Designing a minibinder against a Kangiella Mth938-like protein

The target, an Mth938-like domain-containing protein from an unclassified Kangiella: MNSYDNSKIIINGVSYSEPIAINGEKIITNSAIPAIKDMSIKDLKSLGFSDYEVVLLGTGNTLEFPDWELVEEAQCLGTPLEIMNTGAACRTFAILAGEGRKVLAILQP

The starting binder, 74 residues long: SREALRRFRRMLAYFERTADRTLTPEELEILVDWLIEQLVKKYPGVSEEERRFFKSLALEMVDRILAAMAAAAQ

Computed backbone of the complex, before any changes:
């Protein structure tokens, strides 16, 4: 069960106070995830974002947008980012993963 | 300019496809503010009249998103 509470991301009862990425199978821990304002296309590619049908970007307690260029670049590469607060991202991930869709969620605490 | 309008309309189309199920009305205001802020940052020569025009396009998008959200709640 995935949830978000008080700037902590909770995956199967384990609390994370740092950015994480998850897919339907595991927590992806081998990539550094920068703050939203510092995120680049290189960071997304290191997470294999183009392999997924849907990529969610959870921006923390409040909605925040990355640089315009990043949003455009992801769209041009065919894998647009769905940007939302982290609570919404956790809920959306659960729905999409439950439908069997290949989803990546990049979550800021 | 023609390039600014094209990029802005593409960005609006992108958000209209993604935002209606995930953003609150309050967050849509944040999105509009961000869109205009980014436009002015990228194209600092944009006039006040042009800025208002771009904002009107973003607000039309928000109206469509809010209508879609209301319909889904039925």

The target site combines hydrophobic loop residues (Leu63, Phe65, Met84) with a helix bearing Trp68, Val71 and the acidic Glu69 and Glu72. The binder meets it with two helices and their connecting loop. Below, residues numbered up to 42 are the binder's, and those from 63 upward are the target's. All structures and binding changes are computed predictions, not measurements. Each step modifies the incumbent, the best design so far.

1. Binder Leu23, in the loop, contacts target Leu63, and Leu31, in helix 2, contacts Phe65. Does changing leucines 23 and 31 to glutamine improve complementarity? Result: No, predicted binding worsens, and the starting design stays. Both glutamines keep those partners, while Tyr14 loses Pro80. Polar amides probably suit this greasy patch less well.

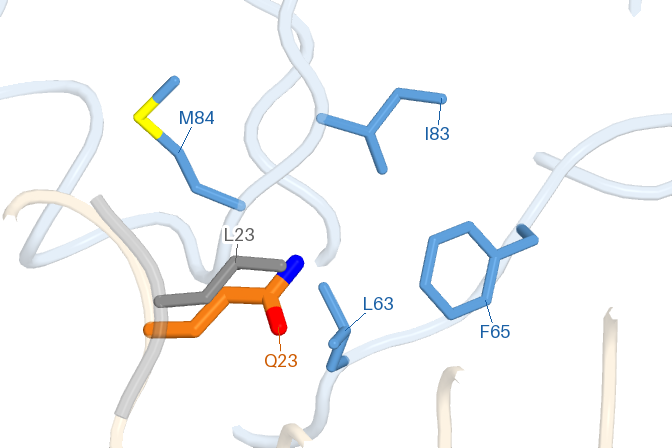
Leucine 23 to glutamine near target Leu63, Phe65, Ile83 and Met84, with the old side chain gray, the new one orange and target residues blue. Here and below, any dashes link polar atoms that lie close in one sampled model; only those that persist from model to model count as bonds in the text.

2. Binder Met11, in helix 1, lies against Trp68, Val71 and Glu72. Gln38, in helix 2, touches Trp68 and hydrogen-bonds to its backbone. Is methionine 11 to glutamate with glutamine 38 to lysine neutral? Result: No, it is predicted to be highly detrimental and is dropped. No reliable bound arrangement emerges. Placing charges around Trp68 may be responsible, though neither substitution is tested alone.

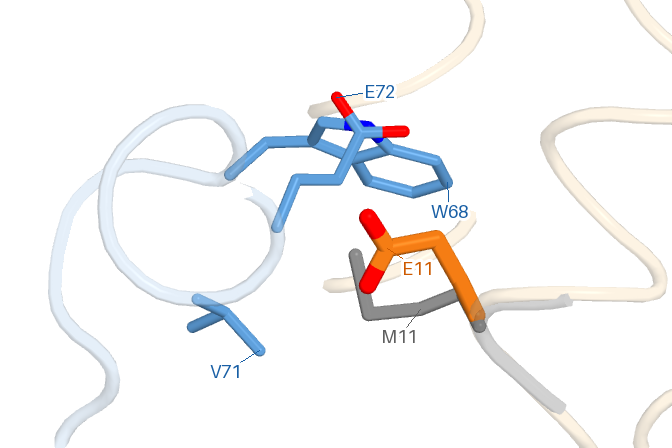
Methionine 11 to glutamate, overlaid on the incumbent's pose, with target Trp68, Val71 and Glu72.

3. In binder helix 2, Glu27 and Ile30 both contact Leu63, and Glu27 hydrogen-bonds to Asn85. Glutamate 27 to serine with isoleucine 30 to glutamate: keep or toss? Result: Toss; modelled binding worsens sharply. Both new residues only graze the target, the Asn85 bond disappears, and Leu23 leaves Leu63. Uncovering that leucine likely outweighs a new salt bridge from Arg21 to Glu82.

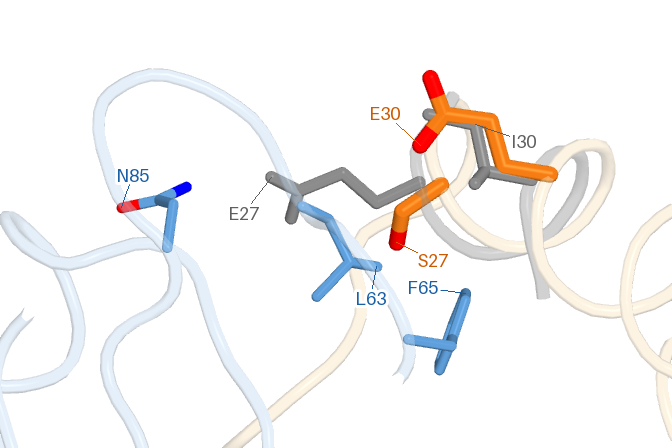
Glutamate 27 to serine and isoleucine 30 to glutamate, with target Leu63, Phe65 and Asn85.

4. Binder Arg10, in helix 1, skims Glu72 and Gln75, while Glu27 engages Leu63 and Asn85. Does arginine 10 to leucine with glutamate 27 to lysine compromise binding? Result: Yes, severely in the prediction, so the incumbent stays. Leu10 brushes Gln75, and Lys27 reaches Leu63 without bonding to Asn85. Thr22, Leu23 and Ile30 also lose contacts, suggesting that the pair loosens this end of the interface.

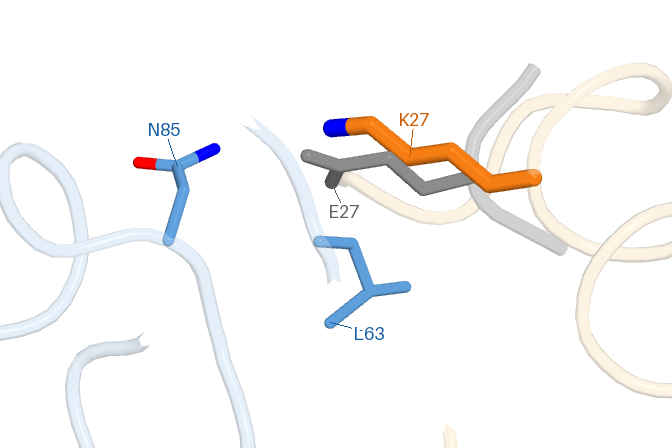
Glutamate 27 to lysine, with target Leu63 and Asn85.

5. Binder Gln38 rests against Trp68 and bonds to its backbone. Is glutamine 38 to isoleucine a gain-of-affinity substitution? Result: No, predicted affinity is about unchanged, and the incumbent stays. Ile38 touches Trp68 without the hydrogen bond, and contacts elsewhere reshuffle. That bond appears dispensable.

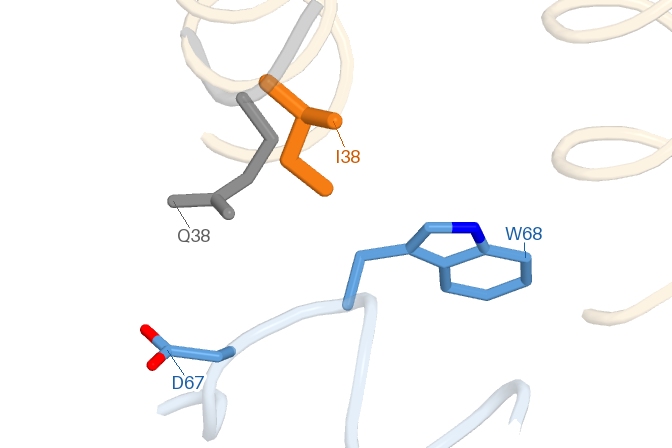
Glutamine 38 to isoleucine, with target Asp67 and Trp68.

6. Binder Gln38 therefore still contacts Trp68. What is the verdict on glutamine 38 to glycine? Result: Favourable: predicted binding improves, and this becomes the incumbent. Gly38 hardly reaches Trp68, but Arg7 now lies against Trp68 and Glu72, and Ile30 gains Phe65. Although glycine usually destabilises helices, removing the side chain may let the binder settle around the bulky tryptophan.

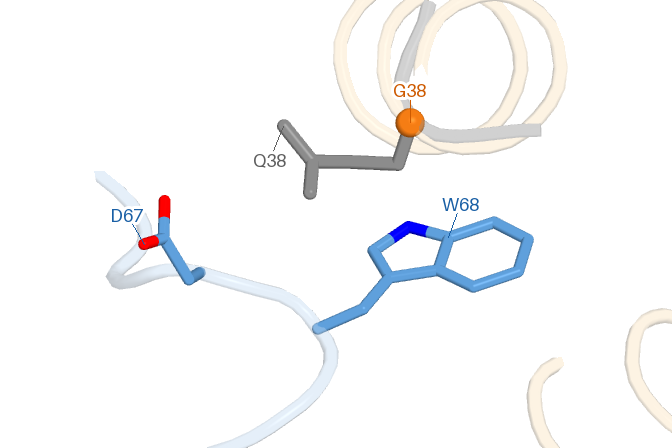
Glutamine 38 to glycine, with target Asp67 and Trp68.

7. Binder Trp34, in helix 2, spans Phe65, Trp68 and Val71 and hydrogen-bonds to the Pro66 backbone. Does tryptophan 34 to methionine improve complementarity? Result: No, computed binding worsens, so tryptophan stays. Met34 retains only Phe65. Losing the ring and its hydrogen bond probably costs more than a new salt bridge from Lys41 to Asp67 returns.

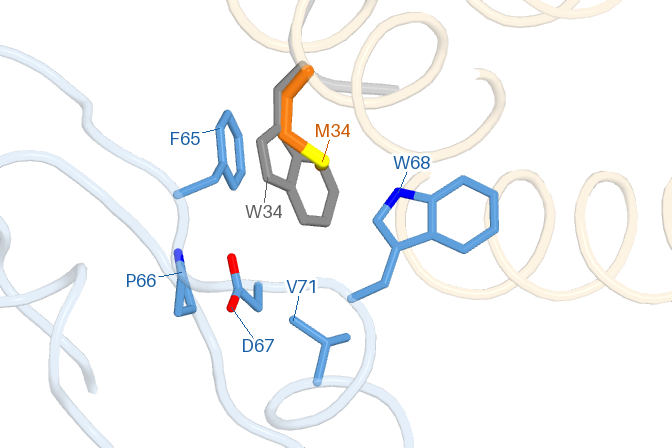
Tryptophan 34 to methionine, with target Phe65, Pro66, Trp68 and Val71.

8. Binder Arg17, in helix 1, only brushes Gln75. Is arginine 17 to glutamate neutral for binding? Result: Yes, it is predicted to be roughly neutral, and it is not carried forward. Glu17 finds no lasting partner, and Thr18 loses Glu82. The position seems peripheral.

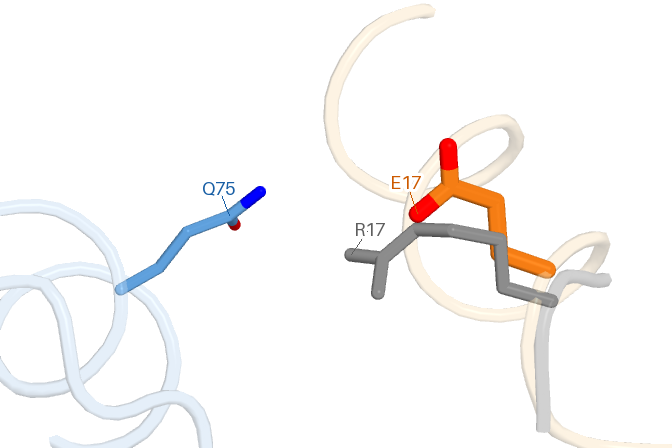
Arginine 17 to glutamate, with target Gln75.

9. Binder Leu23 touches Leu63, while Trp34 engages Phe65, Pro66, Trp68 and Val71. Leucine 23 to tyrosine with tryptophan 34 to tyrosine: keep or toss? Result: Keep both; predicted binding improves. Tyr23 contacts Leu63 and Phe65 and hydrogen-bonds to the Ile83 backbone. Tyr34 gives up Val71 but preserves the other contacts, including the Pro66 bond. Rings with hydrogen-bond donors plausibly suit this mix of hydrophobic surface and exposed backbone, though the credit belongs to the pair.

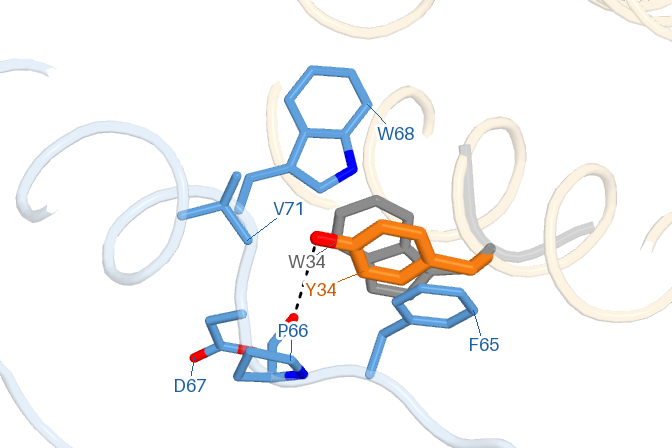
Tryptophan 34 to tyrosine, with target Phe65, Pro66, Trp68 and Val71.

10. In binder helix 1, Tyr14 contacts Val71, Gln75 and Pro80 and bonds to the Leu81 backbone, while Phe15 meets Phe65. Does tyrosine 14 to isoleucine with phenylalanine 15 to leucine compromise binding? Result: No, it is a predicted improvement, and both join the incumbent. Ile14 keeps Val71 and Gln75, and Leu15 keeps Phe65, which Tyr23 loses. Thr18 gains Pro80 and Leu81, and Asp20 replaces Thr22 against Met84. Smaller hydrophobic residues may let the helix end sit closer.

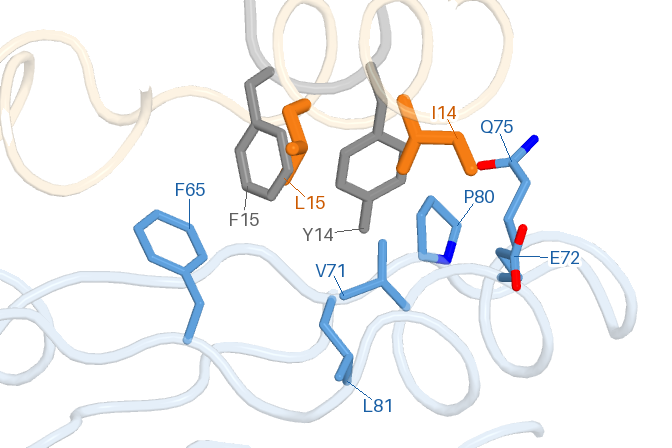
Tyrosine 14 to isoleucine and phenylalanine 15 to leucine, with target Phe65, Val71, Gln75, Pro80 and Leu81.

11. In binder helix 2, Leu35 grazes Trp68, while Lys42 lies against it and forms a salt bridge with Glu69. Does leucine 35 to glutamine with lysine 42 to arginine gain affinity? Result: No, predicted affinity falls steeply, and both are discarded. The binder cannot be placed with confidence, so contacts offer no explanation. Leu35 might support the binder's own fold, or arginine might fit poorly.

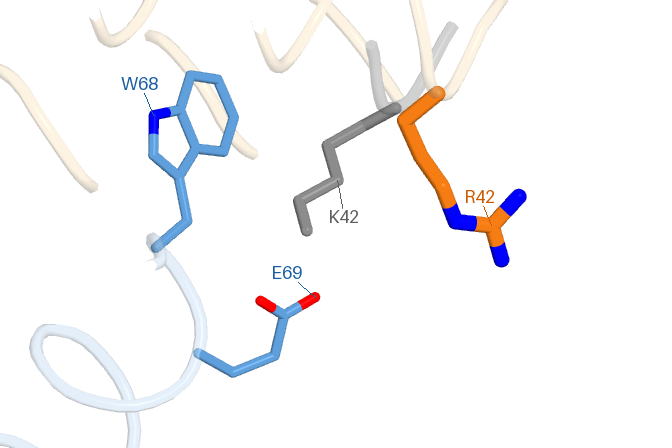
Lysine 42 to arginine, overlaid on the incumbent's pose, with target Trp68 and Glu69.

12. Binder Met11 nestles among Trp68, Val71 and Glu72. What is the verdict on methionine 11 to glutamine? Result: Unfavourable, with much weaker predicted binding; methionine stays. Gln11 makes no persistent contact, the binder shifts, and Arg7 and Phe8 lose Trp68. Glutamine is similar in length to methionine, so polarity is the likely problem.

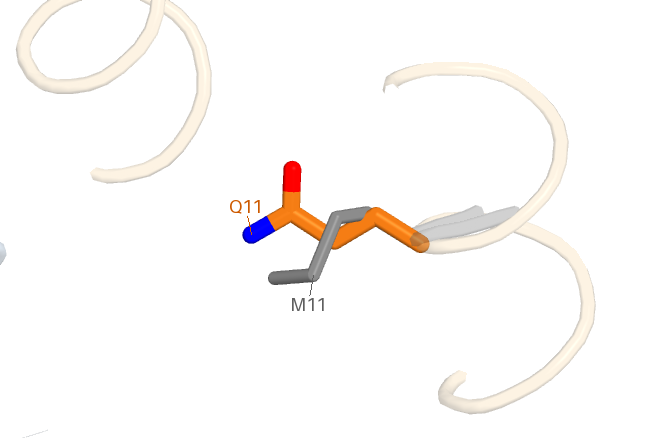
Methionine 11 to glutamine, with the incumbent overlaid on the variant's pose.

13. Binder Arg17 still skims Gln75. Does arginine 17 to isoleucine improve complementarity? Result: No, modelled binding worsens, and arginine stays. Ile17 has no stable partner. Leu15 loses Phe65 and Thr18 loses Pro80 and Leu81, while Thr22, Tyr23 and Lys41 gain contacts. Since glutamate is tolerated in step 8, an exposed, branched hydrophobic residue may matter more than the lost positive charge.

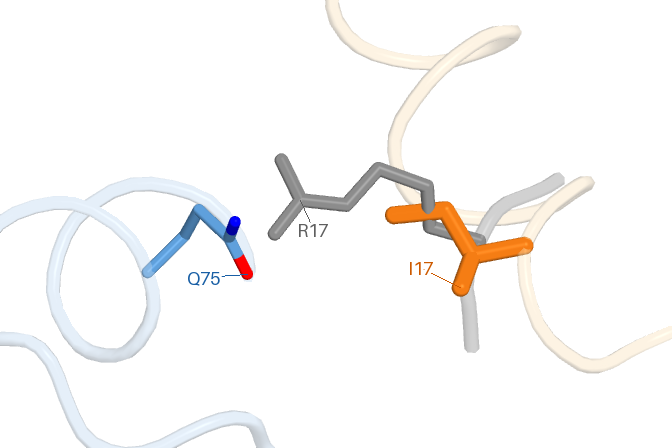
Arginine 17 to isoleucine, with target Gln75.

14. Binder Met11 contacts Trp68, Val71 and Glu72. Is methionine 11 to leucine neutral? Result: No, it is predicted to be detrimental and is dropped. Leu11 keeps the same partners, but Leu15 and Thr18 lose contacts as Arg21, Thr22 and Tyr23 gain them. Branched leucine may seat the helix less well than flexible methionine.

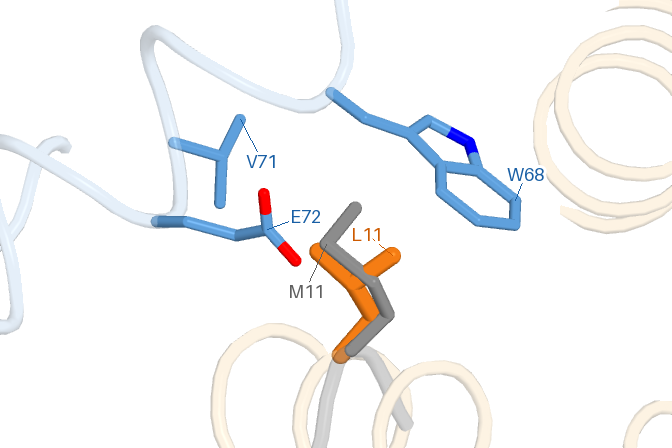
Methionine 11 to leucine, with target Trp68, Val71 and Glu72.

15. Binder Arg7, in helix 1, lies along Trp68 and forms salt bridges with Glu69 and Glu72. Glu27 engages Leu63 and Asn85. Arginine 7 to lysine with glutamate 27 to methionine: keep or toss? Result: Toss; expected binding is far weaker. Lys7 retains only the Glu72 bridge, and Met27 touches Leu63 and Met84 without bonding to Asn85. Losses at either position could be responsible.

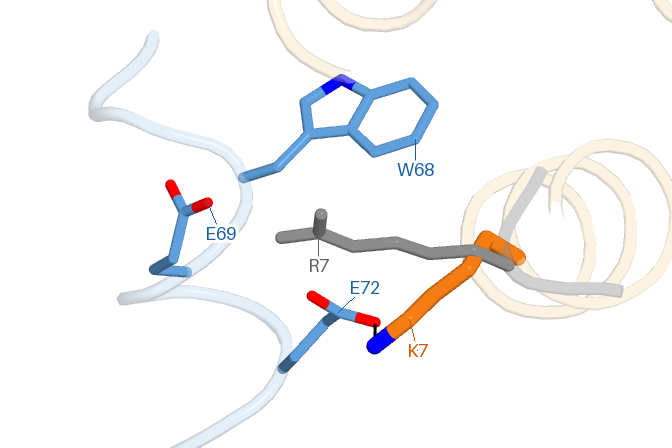
Arginine 7 to lysine, with target Trp68, Glu69 and Glu72.

16. Binder Met11 meets Trp68, Val71 and Glu72, and Ile14 meets Val71 and Gln75. Does methionine 11 to leucine with isoleucine 14 to glutamine compromise binding? Result: Yes, predicted binding weakens, and the incumbent stays. Leu11 misses Glu72, while Gln14 hydrogen-bonds to Gln75 and the Val71 backbone. Leu11 is unfavourable alone, and the new bonds apparently fail to rescue it.

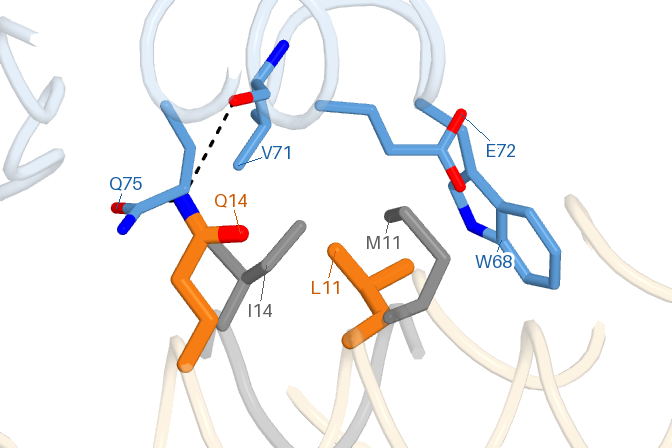
Methionine 11 to leucine and isoleucine 14 to glutamine, with target Trp68, Val71, Glu72 and Gln75.

17. Binder Leu15 and Leu31 both press against Phe65. Does leucine 15 to aspartate with leucine 31 to alanine gain affinity? Result: No, computed affinity drops greatly, and the pair is rejected. No dependable placement is found. A charge on one side and a shortened side chain on the other probably strip Phe65 of its hydrophobic cover.

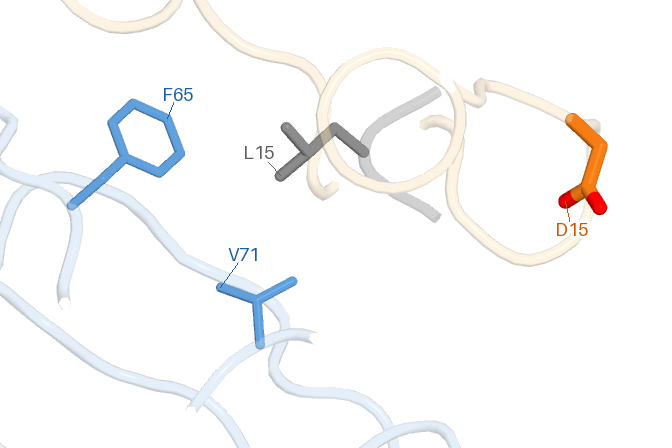
Leucine 15 to aspartate, overlaid on the incumbent's pose, with target Phe65 and Val71.

The best design is the incumbent from step 10, carrying Ile14, Leu15, Tyr23, Tyr34 and Gly38. It is predicted to bind far better than the start, with a confidently modelled interface.

Its sequence: SREALRRFRRMLAILERTADRTYTPEELEILVDYLIEGLVKKYPGVSEEERRFFKSLALEMVDRILAAMAAAAQ

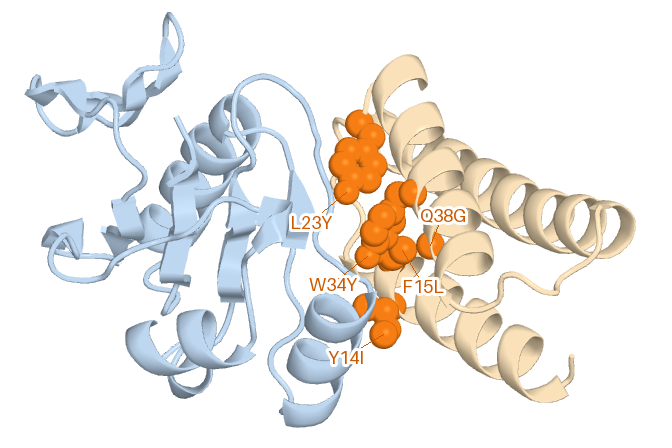
The final complex, with the target pale blue, the binder pale orange and side chains that differ from the start as orange spheres.

Against the target helix, the predictions favour methionine at binder position 11, with Arg7 and Lys42 reaching past Trp68 to the acidic residues. They prefer glycine at 38 and an aromatic hydrogen-bond donor at 34. Medium-sized hydrophobic residues at 14, 15, 30 and 31 cover target Val71, Phe65 and Leu63, while Tyr23 and Glu27 bond to Ile83 and Asn85. Apart from positions 11, 34 and 38, these preferences rest on paired substitutions.

The predictions disfavour polar residues at 11, where even leucine falls short, as well as methionine at 34 and isoleucine at 17. Pairs that replace Glu27 or put polar residues at 15, 30, 31 or 35 also fare poorly. Overall, they favour keeping the target's hydrophobic patch covered and adding hydrogen bonds where that cover survives.